# Shaping a minibinder for a bacterial acetyltransferase

How does a small helical protein grip a surface where greasy side chains lie among histidines and charges of both signs? It has to cover the nonpolar patches without stranding the polar groups, which give up water when buried and need new partners. That is the problem posed by this site on bacterial [ribosomal protein bS18]-alanine N-acetyltransferase.

Target sequence: MEAGDIDEVLEIERESFPKPWTRPMFEGELKNPVAFSYTLTLRPREGVVEIGGYCVLWVVHGEGHILNIAVNPKYRGKGVATRLLSLMLALMKRNMVYEVFLEVRVSNEVARGLYRKFGFRESFVRKNYYGDEDAIVMVLDL

Starting binder, 66 residues: SEEEFRARVRERVDEKLDENAEEIEERMERSGLPLAGLYEFFRDDPDGRAYFFRLIDEAVAEVAAQ

Computed backbone of the complex, before any changes:
């Protein structure tokens, strides 16, 4: 992810979450040495390049944390989230990560199902984590 | 390169976490949050977050001075 991607990322972010990340949050993670921010780009037709999805993660002392992952609504149902997760986990393995953490809204059954297919287990609940909903913390051992 | 600098900073942060492991454990115990691990302390606890970003700033300065 580059600074020039943030406008397109923010448009996807606002369409994807009830409480979207802000521009300063994305810009802050681009400057954060422990953060990795990726975009997955797609070429739907000649001369056109679009962001299919993006992610932000931290790698610290053998622990990985997925802070944000989103799929462009135009490209849902095309395996973009699966590709992003696979790439993030491969990166984490190369960086000697042994445990991966994420939070997900308790109501987001689709995302929870996807994470379980990757081997994430539901660990515990953080009450009112999102302000309007509880989070489930999910963990994957690598 | 910028990427090499960032990688060196990450290594230095990891070393500082090892060097300060006892202090970090004490701070985590005082937080009173049901923390699942080190990461949640650094991300979600105000004191943990401030501590972590101070360690990052120190690591950046140390690597830049080399």
């Amino acid at each position: 992810m580059e600074a020039g991607d943030i406008d397109e990322v923010l448009e996807i972010e606002r369409e994807s979450f009830p409480k979207p990340w802000t521009r300063p949050m994305f810009e802050g993670e681009l400057k954060n040495p422990v953060a990795f921010s990726y975009t997955l780009t797609l070429r739907p037709r000649e001369g056109v390049v679009e962001i299919g999805g993006y992610c932000v993660l931290w790698v610290v002392h053998g622990e990985g944390h997925i802070l944000n992952i989103a799929v462009n609504p135009k490209y849902r149902g095309k395996g973009v989230a699966t590709r992003l997760l696979s790439l993030m986990l491969a990166l984490m393995k190369r960086n000697m990560v042994y445990e991966v953490f994420l939070e997900v809204r308790v109501s987001n059954e689709v995302a929870r199902g996807l994470y379980r297919k990757f081997g994430f287990r539901e660990s515990f609940v953080r009450k009112n984590y999102y302000g309007d909903e509880d989070a489930i913390v999910m963990v994957l051992d690598l | 390169s910028e990427e090499e600098f960032r990688a060196r900073v990450r290594e230095r942060v990891d070393e500082k976490l090892d060097e300060n492991a006892e202090e970090i454990e004490e701070r985590m115990e005082r937080s009173g949050l049901p923390l699942a691990g080190l990461y949640e302390f650094f991300r979600d606890d105000p004191d943990g977050r401030a501590y972590f970003f101070r360690l990052i700033d120190e690591a950046v300065a140390e690597v830049a001075a080399q």

Every structure and binding outcome here is a prediction, with no measured affinity behind it.

At the start, the binder's first helix runs along two target loops: its Arg6, Val9 and Arg10 meet the region around target Pro33, while its Asp14, Leu17 and Asp18 surround target His61. A binder loop and the second helix face the target's strands, where binder Arg43 pairs with target Glu103. The third helix lays Phe52 and Ile56 on nonpolar surface.

Each candidate is made from the best design so far, the incumbent, and compared with it. Swaps always refer to the binder, and they carry forward only when the candidate becomes the incumbent.

## Candidate 1

Q: What follows from changing aspartate 18 to glutamate, alanine 36 to arginine and leucine 38 to arginine?

A: Computed binding goes down. The candidate cannot be placed reliably on the target, so its contacts are unknown. In the incumbent's loop, Ala36 rests on target Phe124 and Leu38 grazes target His61 and Glu63. Two long, charged side chains may fit poorly there, but no swap is tested alone.

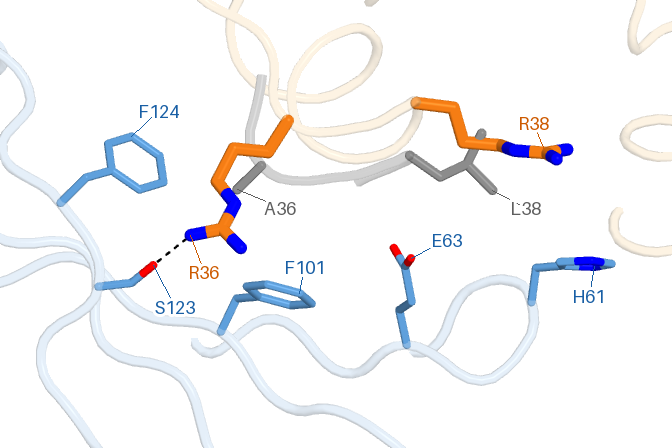
Alanine 36 to arginine and leucine 38 to arginine near target His61, Glu63 and Phe124, with old side chains gray, new ones orange and target residues blue. In every panel, a dashed line is a polar contact in that particular model; the text follows the consensus of the predictions, so the two can differ.

## Candidate 2

Q: How does the binder fare with arginine 10 to asparagine, leucine 38 to valine and phenylalanine 53 to leucine?

A: The predicted loss is large, and no dependable bound arrangement emerges. Binder Arg10 normally lies across target Pro33, Val34 and Phe36 and hydrogen-bonds to the Pro33 backbone. Asparagine is probably too short for that job, though the other swaps may contribute.

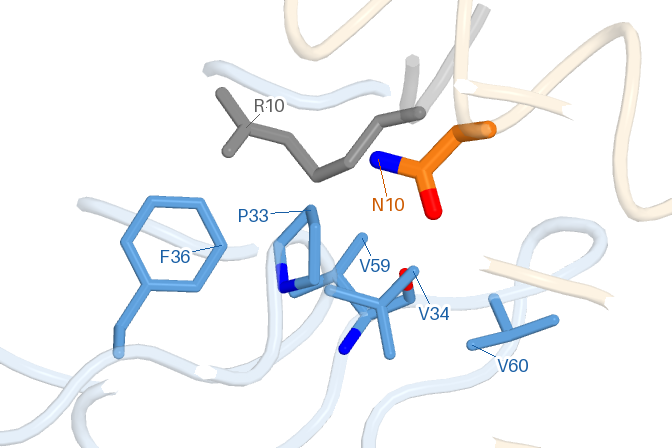
Arginine 10 to asparagine beside target Pro33, Val34 and Phe36.

## Candidate 3

Q: What about arginine 6 to tyrosine, valine 9 to leucine and arginine 43 to tyrosine?

A: This candidate comes out behind in the prediction, with its placement uncertain. In the incumbent, Arg6 hydrogen-bonds to the target backbone at Asn32 and Ala35, Val9 touches target Pro33, and Arg43 forms a salt bridge with target Glu103. Tyrosine lacks arginine's charge and its spread of hydrogen-bond donors, a plausible cost at either position.

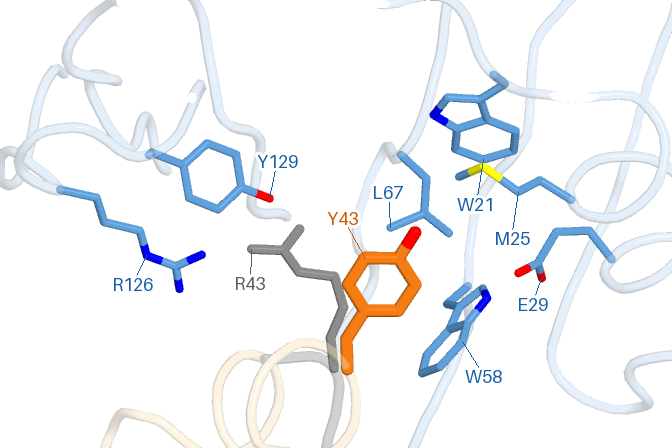
Arginine 43 to tyrosine among target Trp58, Leu67 and Tyr129.

## Candidate 4

Q: Where do arginine 10 to leucine, aspartate 18 to serine and arginine 49 to alanine lead?

A: The result is expected to be a weaker binder. Binder Leu10 still covers target Val34 and Phe36 but cannot hydrogen-bond to the Pro33 backbone, which binder Arg6 now reaches. Binder Ser18 only brushes target His61, and Ala49 loses a faint contact with target Trp58. Nonpolar contact at position 10 apparently does not offset these combined losses.

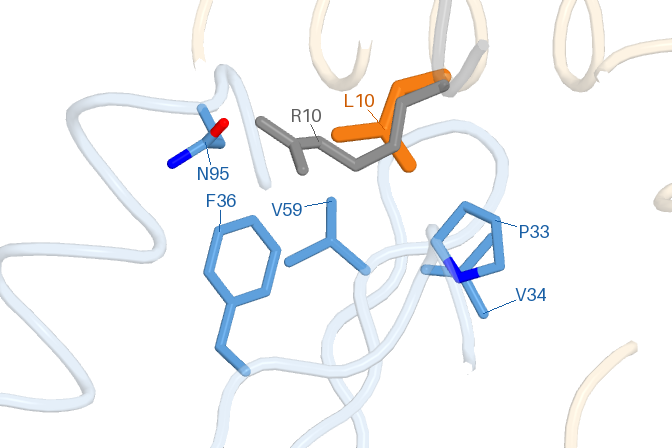
Arginine 10 to leucine beside target Pro33, Val34 and Phe36.

## Candidate 5

Q: What does aspartate 14 to asparagine do alone?

A: It brings a predicted loss. Binder Asn14 keeps both the packing against target His61 and the hydrogen bond to its backbone, while binder Asp18 stops packing against that histidine. Since the swap removes a charge and hardly alters shape, the carboxylate itself may matter here.

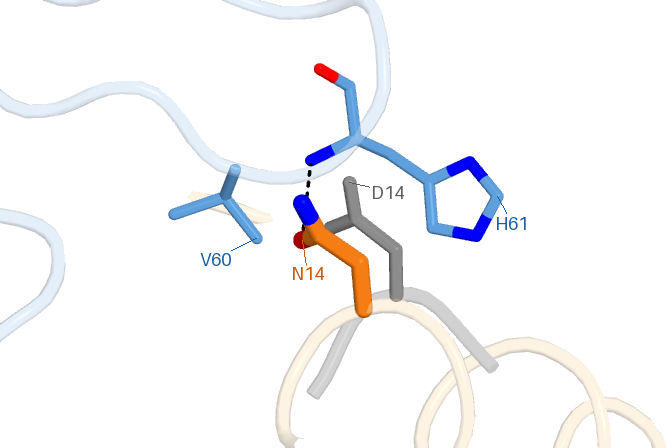
Aspartate 14 to asparagine next to target Val60 and His61.

## Candidate 6

Q: How do aspartate 18 to tyrosine, arginine 43 to leucine and phenylalanine 53 to glutamine compare with the incumbent?

A: Computed binding drops. Binder Leu43 preserves the nonpolar contact with target Trp58 and Leu67 but gives up the salt bridge to Glu103 and the hydrogen bonds to His65 and Tyr129. Binder Tyr18 likewise touches target His61 without hydrogen bonding. The missing polar partners are a likely cause, even though binder Asp44 picks up target Tyr129.

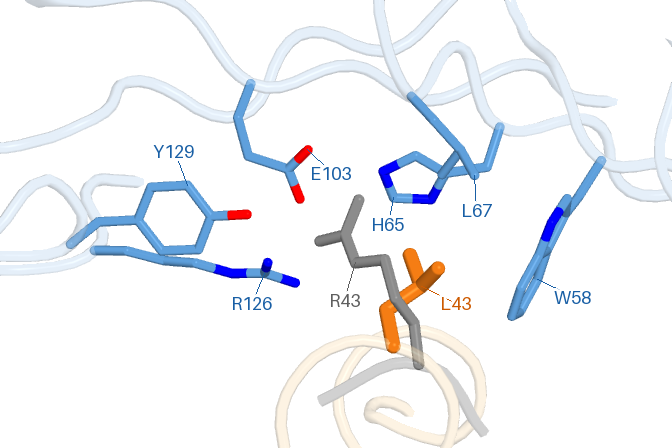
Arginine 43 to leucine among target Trp58, His65, Leu67 and Glu103.

## Candidate 7

Q: What comes of arginine 10 to proline, aspartate 18 to glutamate and arginine 43 to leucine?

A: The candidate falls far behind in the prediction and yields no trustworthy complex. Two well-connected binder arginines disappear together. Proline, lacking a backbone amide hydrogen, may also distort the first helix.

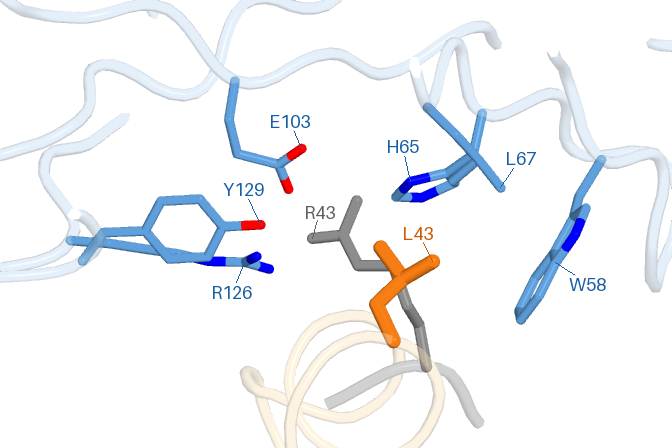
Arginine 43 to leucine with target Trp58, Glu103 and Tyr129.

## Candidate 8

Q: What is the effect of glutamate 40 to tryptophan, arginine 43 to asparagine and valine 60 to phenylalanine?

A: Computed binding is about unchanged. Binder Asn43 retains only the contact with target Trp58. However, binder Trp40 removes a negative charge beside target Glu103, hydrogen-bonds to it, and covers target His65, Phe101 and Val137, while binder Phe60 settles on target Pro33. These additions may balance the loss of the arginine.

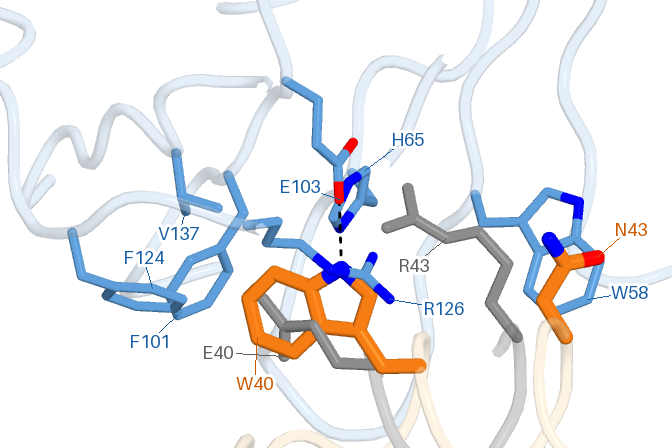
Glutamate 40 to tryptophan and arginine 43 to asparagine near target Trp58, His65, Phe101 and Glu103.

## Candidate 9

Q: What does phenylalanine 41 to isoleucine do alone?

A: It gives a large predicted gain and becomes the incumbent. Neither side chain at this second-helix position holds a steady contact with the target, so direct contacts do not explain the result. Nearby, binder Ala36 gains target Phe101, the backbone of binder Leu38 hydrogen-bonds to target Glu63, and binder Glu40 stops packing against target Arg126. Isoleucine may change the binder's internal packing so that the loop sits better.

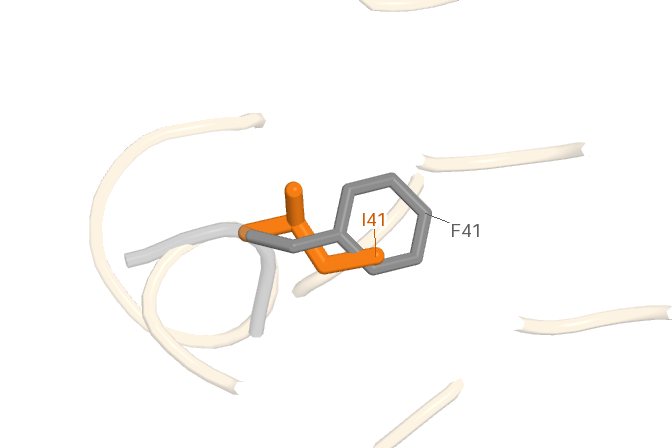
Phenylalanine 41 to isoleucine, with no target residue near enough to draw.

## Candidate 10

Q: With binder Ile41 in place, what follows from valine 9 to alanine, aspartate 14 to glutamate and aspartate 18 to glutamate?

A: Computed binding goes down sharply. Binder Ala9 still touches target Pro33. Binder Glu14 keeps the hydrogen bond to the backbone of target His61 but no longer lies against that residue, and binder Glu18 disengages. Farther off, binder Ala36 loses target Phe101 and Phe124, suggesting that the swaps together shift how the binder sits.

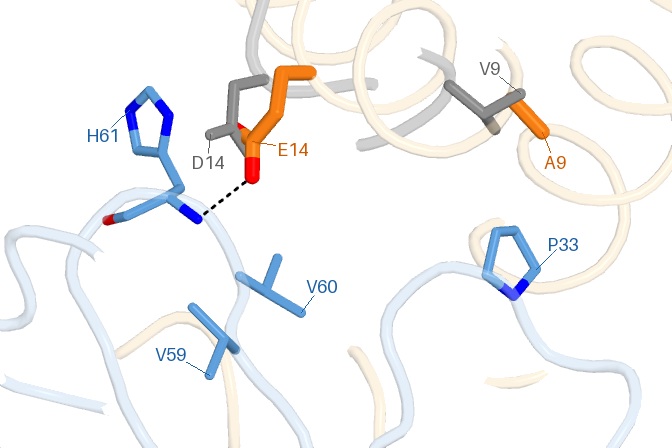
Aspartate 14 to glutamate and valine 9 to alanine near target Pro33 and His61.

## Candidate 11

Q: How does the binder fare with aspartate 14 to tyrosine, leucine 38 to lysine and tyrosine 39 to glutamine?

A: It is expected to bind more weakly. Binder Tyr14 engages target Val59 instead of His61, and binder Gln39 and Asp18 also lose packing against His61. The binder loop keeps its backbone hydrogen bonds to target Glu63, so a looser hold on the histidine is a reasonable explanation.

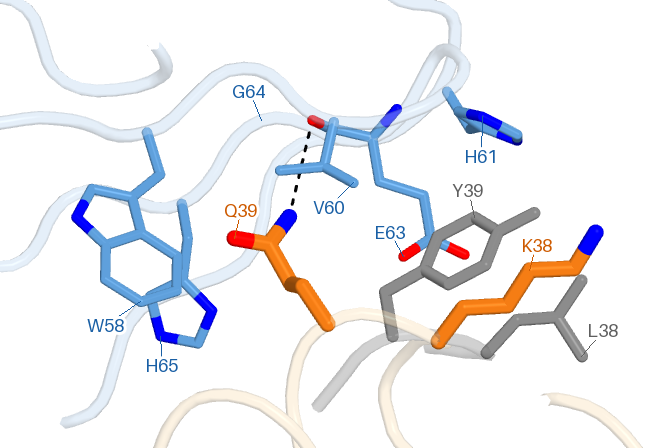
Tyrosine 39 to glutamine and leucine 38 to lysine near target Val60, His61, Glu63 and His65.

## Candidate 12

Q: What about leucine 33 to arginine, leucine 38 to lysine and glutamate 40 to alanine?

A: Computed binding goes up, and all three swaps carry forward. Binder Glu40 has a salt bridge with target Arg126 but sits close to the negative target Glu103; alanine removes both interactions and just grazes target His65. Binder Lys38 keeps the backbone hydrogen bond to target Glu63, and binder Ala36 trades target Phe124 for Val137. Relief of the acid pairing may outweigh a new like-charge pairing between binder Arg33 and target Arg126, but no swap can be credited alone.

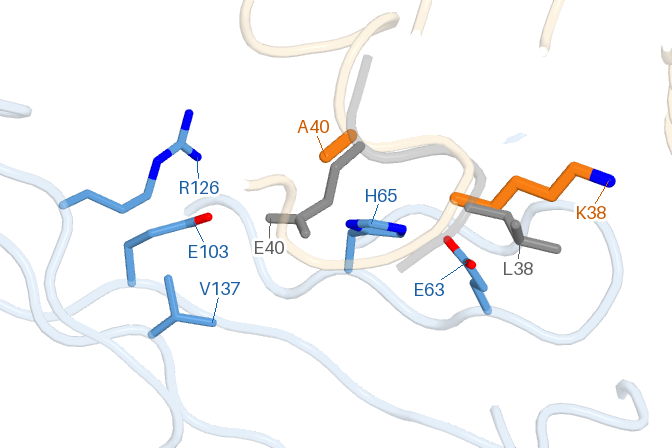
Glutamate 40 to alanine and leucine 38 to lysine near target Glu63, His65, Glu103 and Arg126.

## Candidate 13

Q: Where do arginine 33 to tyrosine, alanine 40 to leucine and arginine 43 to aspartate lead?

A: They produce a large predicted loss. Binder Asp43 puts a negative charge beside target Glu103, turning attraction into repulsion, which is probably the main cost. Binder Leu40 gains target His65 and Phe101, but binder Ala36 loses target Phe101 and Val137. Binder Tyr33 hardly reaches target Arg126.

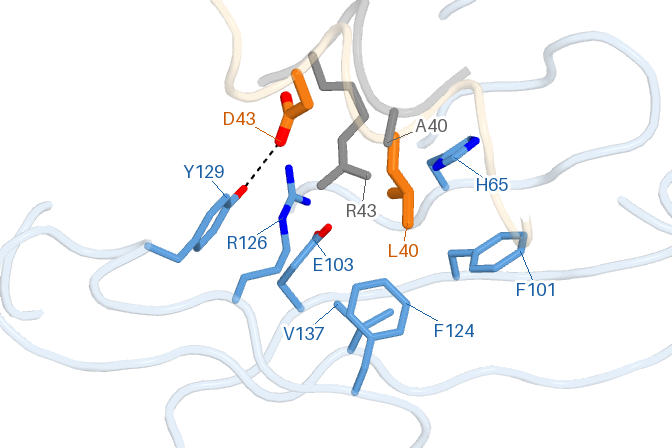
Arginine 43 to aspartate and alanine 40 to leucine near target His65, Phe101 and Glu103.

## Candidate 14

Q: What comes of leucine 17 to alanine, aspartate 18 to glutamate and alanine 40 to valine?

A: A much weaker binder is predicted, and its position on the target is unresolved. Shortening binder Leu17 may remove support from target His61, and branched valine suits a helix less well than alanine does. Without reliable contacts, both ideas remain guesses.

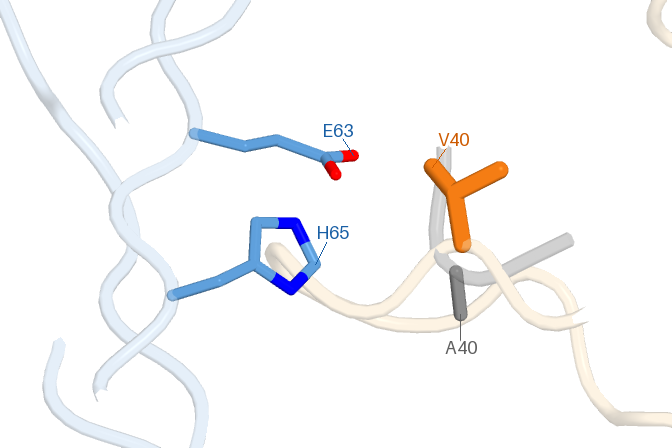
Alanine 40 to valine near target Glu63 and His65, with the candidate overlaid on the incumbent's pose.

## Candidate 15

Q: What does alanine 36 to tyrosine do alone?

A: The prediction is about level, so the incumbent stays. Binder Tyr36 keeps target Phe101 and Val137, adds Phe124 and hydrogen-bonds to Glu103. The cost of immobilizing a larger side chain and stripping water from polar groups may cancel the extra contacts.

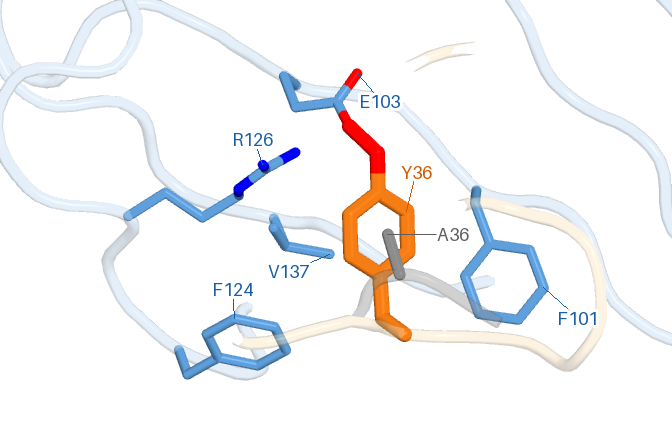
Alanine 36 to tyrosine among target Phe101, Glu103, Phe124 and Val137.

## Candidate 16

Q: What is the effect of aspartate 14 to asparagine, lysine 38 to leucine and alanine 40 to glycine?

A: The candidate comes out behind in the prediction. Binder Asn14 keeps its contacts with target His61, and binder Leu38 adds packing against target Val60 and Glu63, but Gly40 makes no lasting contact and the binder loop's contacts reshuffle. The asparagine swap is unfavorable alone in candidate 5, and glycine may also loosen the second helix.

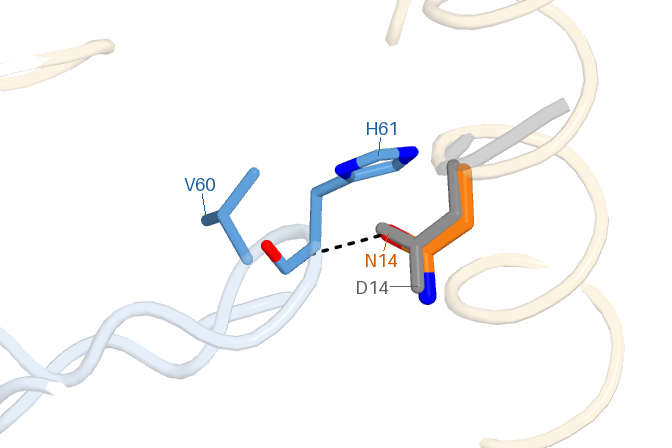
Aspartate 14 to asparagine beside target Val60 and His61.

## Candidate 17

Q: How does the binder fare with aspartate 18 to glutamate, glutamate 26 to arginine and glycine 48 to alanine?

A: It comes out ahead in the prediction and becomes the incumbent. Binder Glu18 touches and hydrogen-bonds to target His61, as aspartate does. Binder Tyr39 gains a hydrogen bond to that histidine, while binder Leu17 stops packing against it. Binder Arg26 and Ala48 have no steady target contact, though replacing glycine may stabilize the third helix. The contributions cannot be separated.

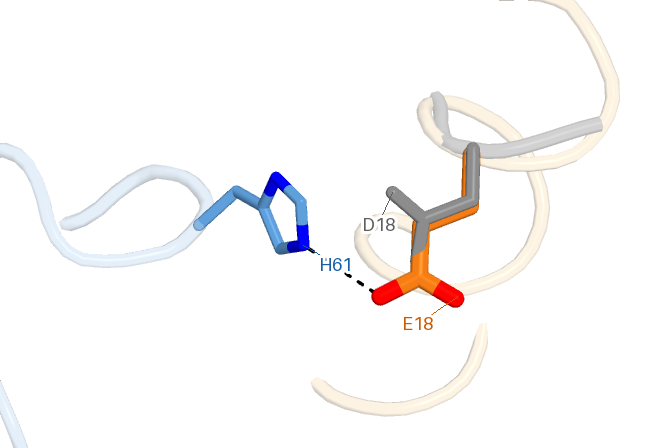
Aspartate 18 to glutamate beside target His61.

## The best design

Candidate 17 is the best overall, with a large predicted gain over the start. It carries Ile41 from candidate 9; Arg33, Lys38 and Ala40 from candidate 12; and its own Glu18, Arg26 and Ala48. Its interface is modelled with confidence.

Final sequence: SEEEFRARVRERVDEKLEENAEEIERRMERSGRPLAGKYAIFRDDPDARAYFFRLIDEAVAEVAAQ

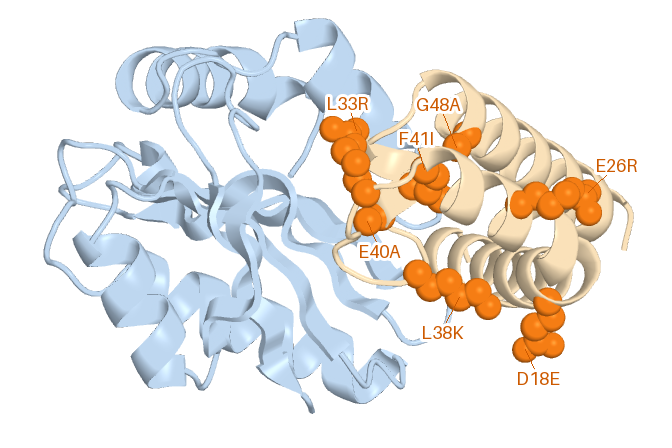
The whole final complex, with the target pale blue, the binder pale orange and side chains that differ from the start as orange spheres.

## What this target wants from a binder

Along the first helix, the predictions favor arginines at binder positions 6 and 10, able to reach the target backbone around Pro33. Target His61 is best served by binder Asp14 and Tyr39, with an acid at 18. Every candidate replacing Asp14 loses computed binding. Glutamate at 18 appears in both gains and losses, so its own value is unsettled.

Against the target's strands, the predictions favor binder Arg43, which combines packing on target Trp58 and Leu67 with a salt bridge to Glu103. Binder Asp44 and Arg49 complement target Arg126 and Glu29, while nonpolar binder Phe52 and Ile56 cover the patch around target Val34. The binder loop holds target Glu63 through its backbone at 38 and 39, and alanine suffices at 36 and 40. Isoleucine at binder position 41 gives the clearest predicted gain from a single swap, despite lying outside the interface.

The predictions argue against placing acids near target Glu103, loosening the hold on target His61, or removing binder Arg10 or Arg43 without compensating contacts. They favor matched charges and a well-seated loop over added bulk alone.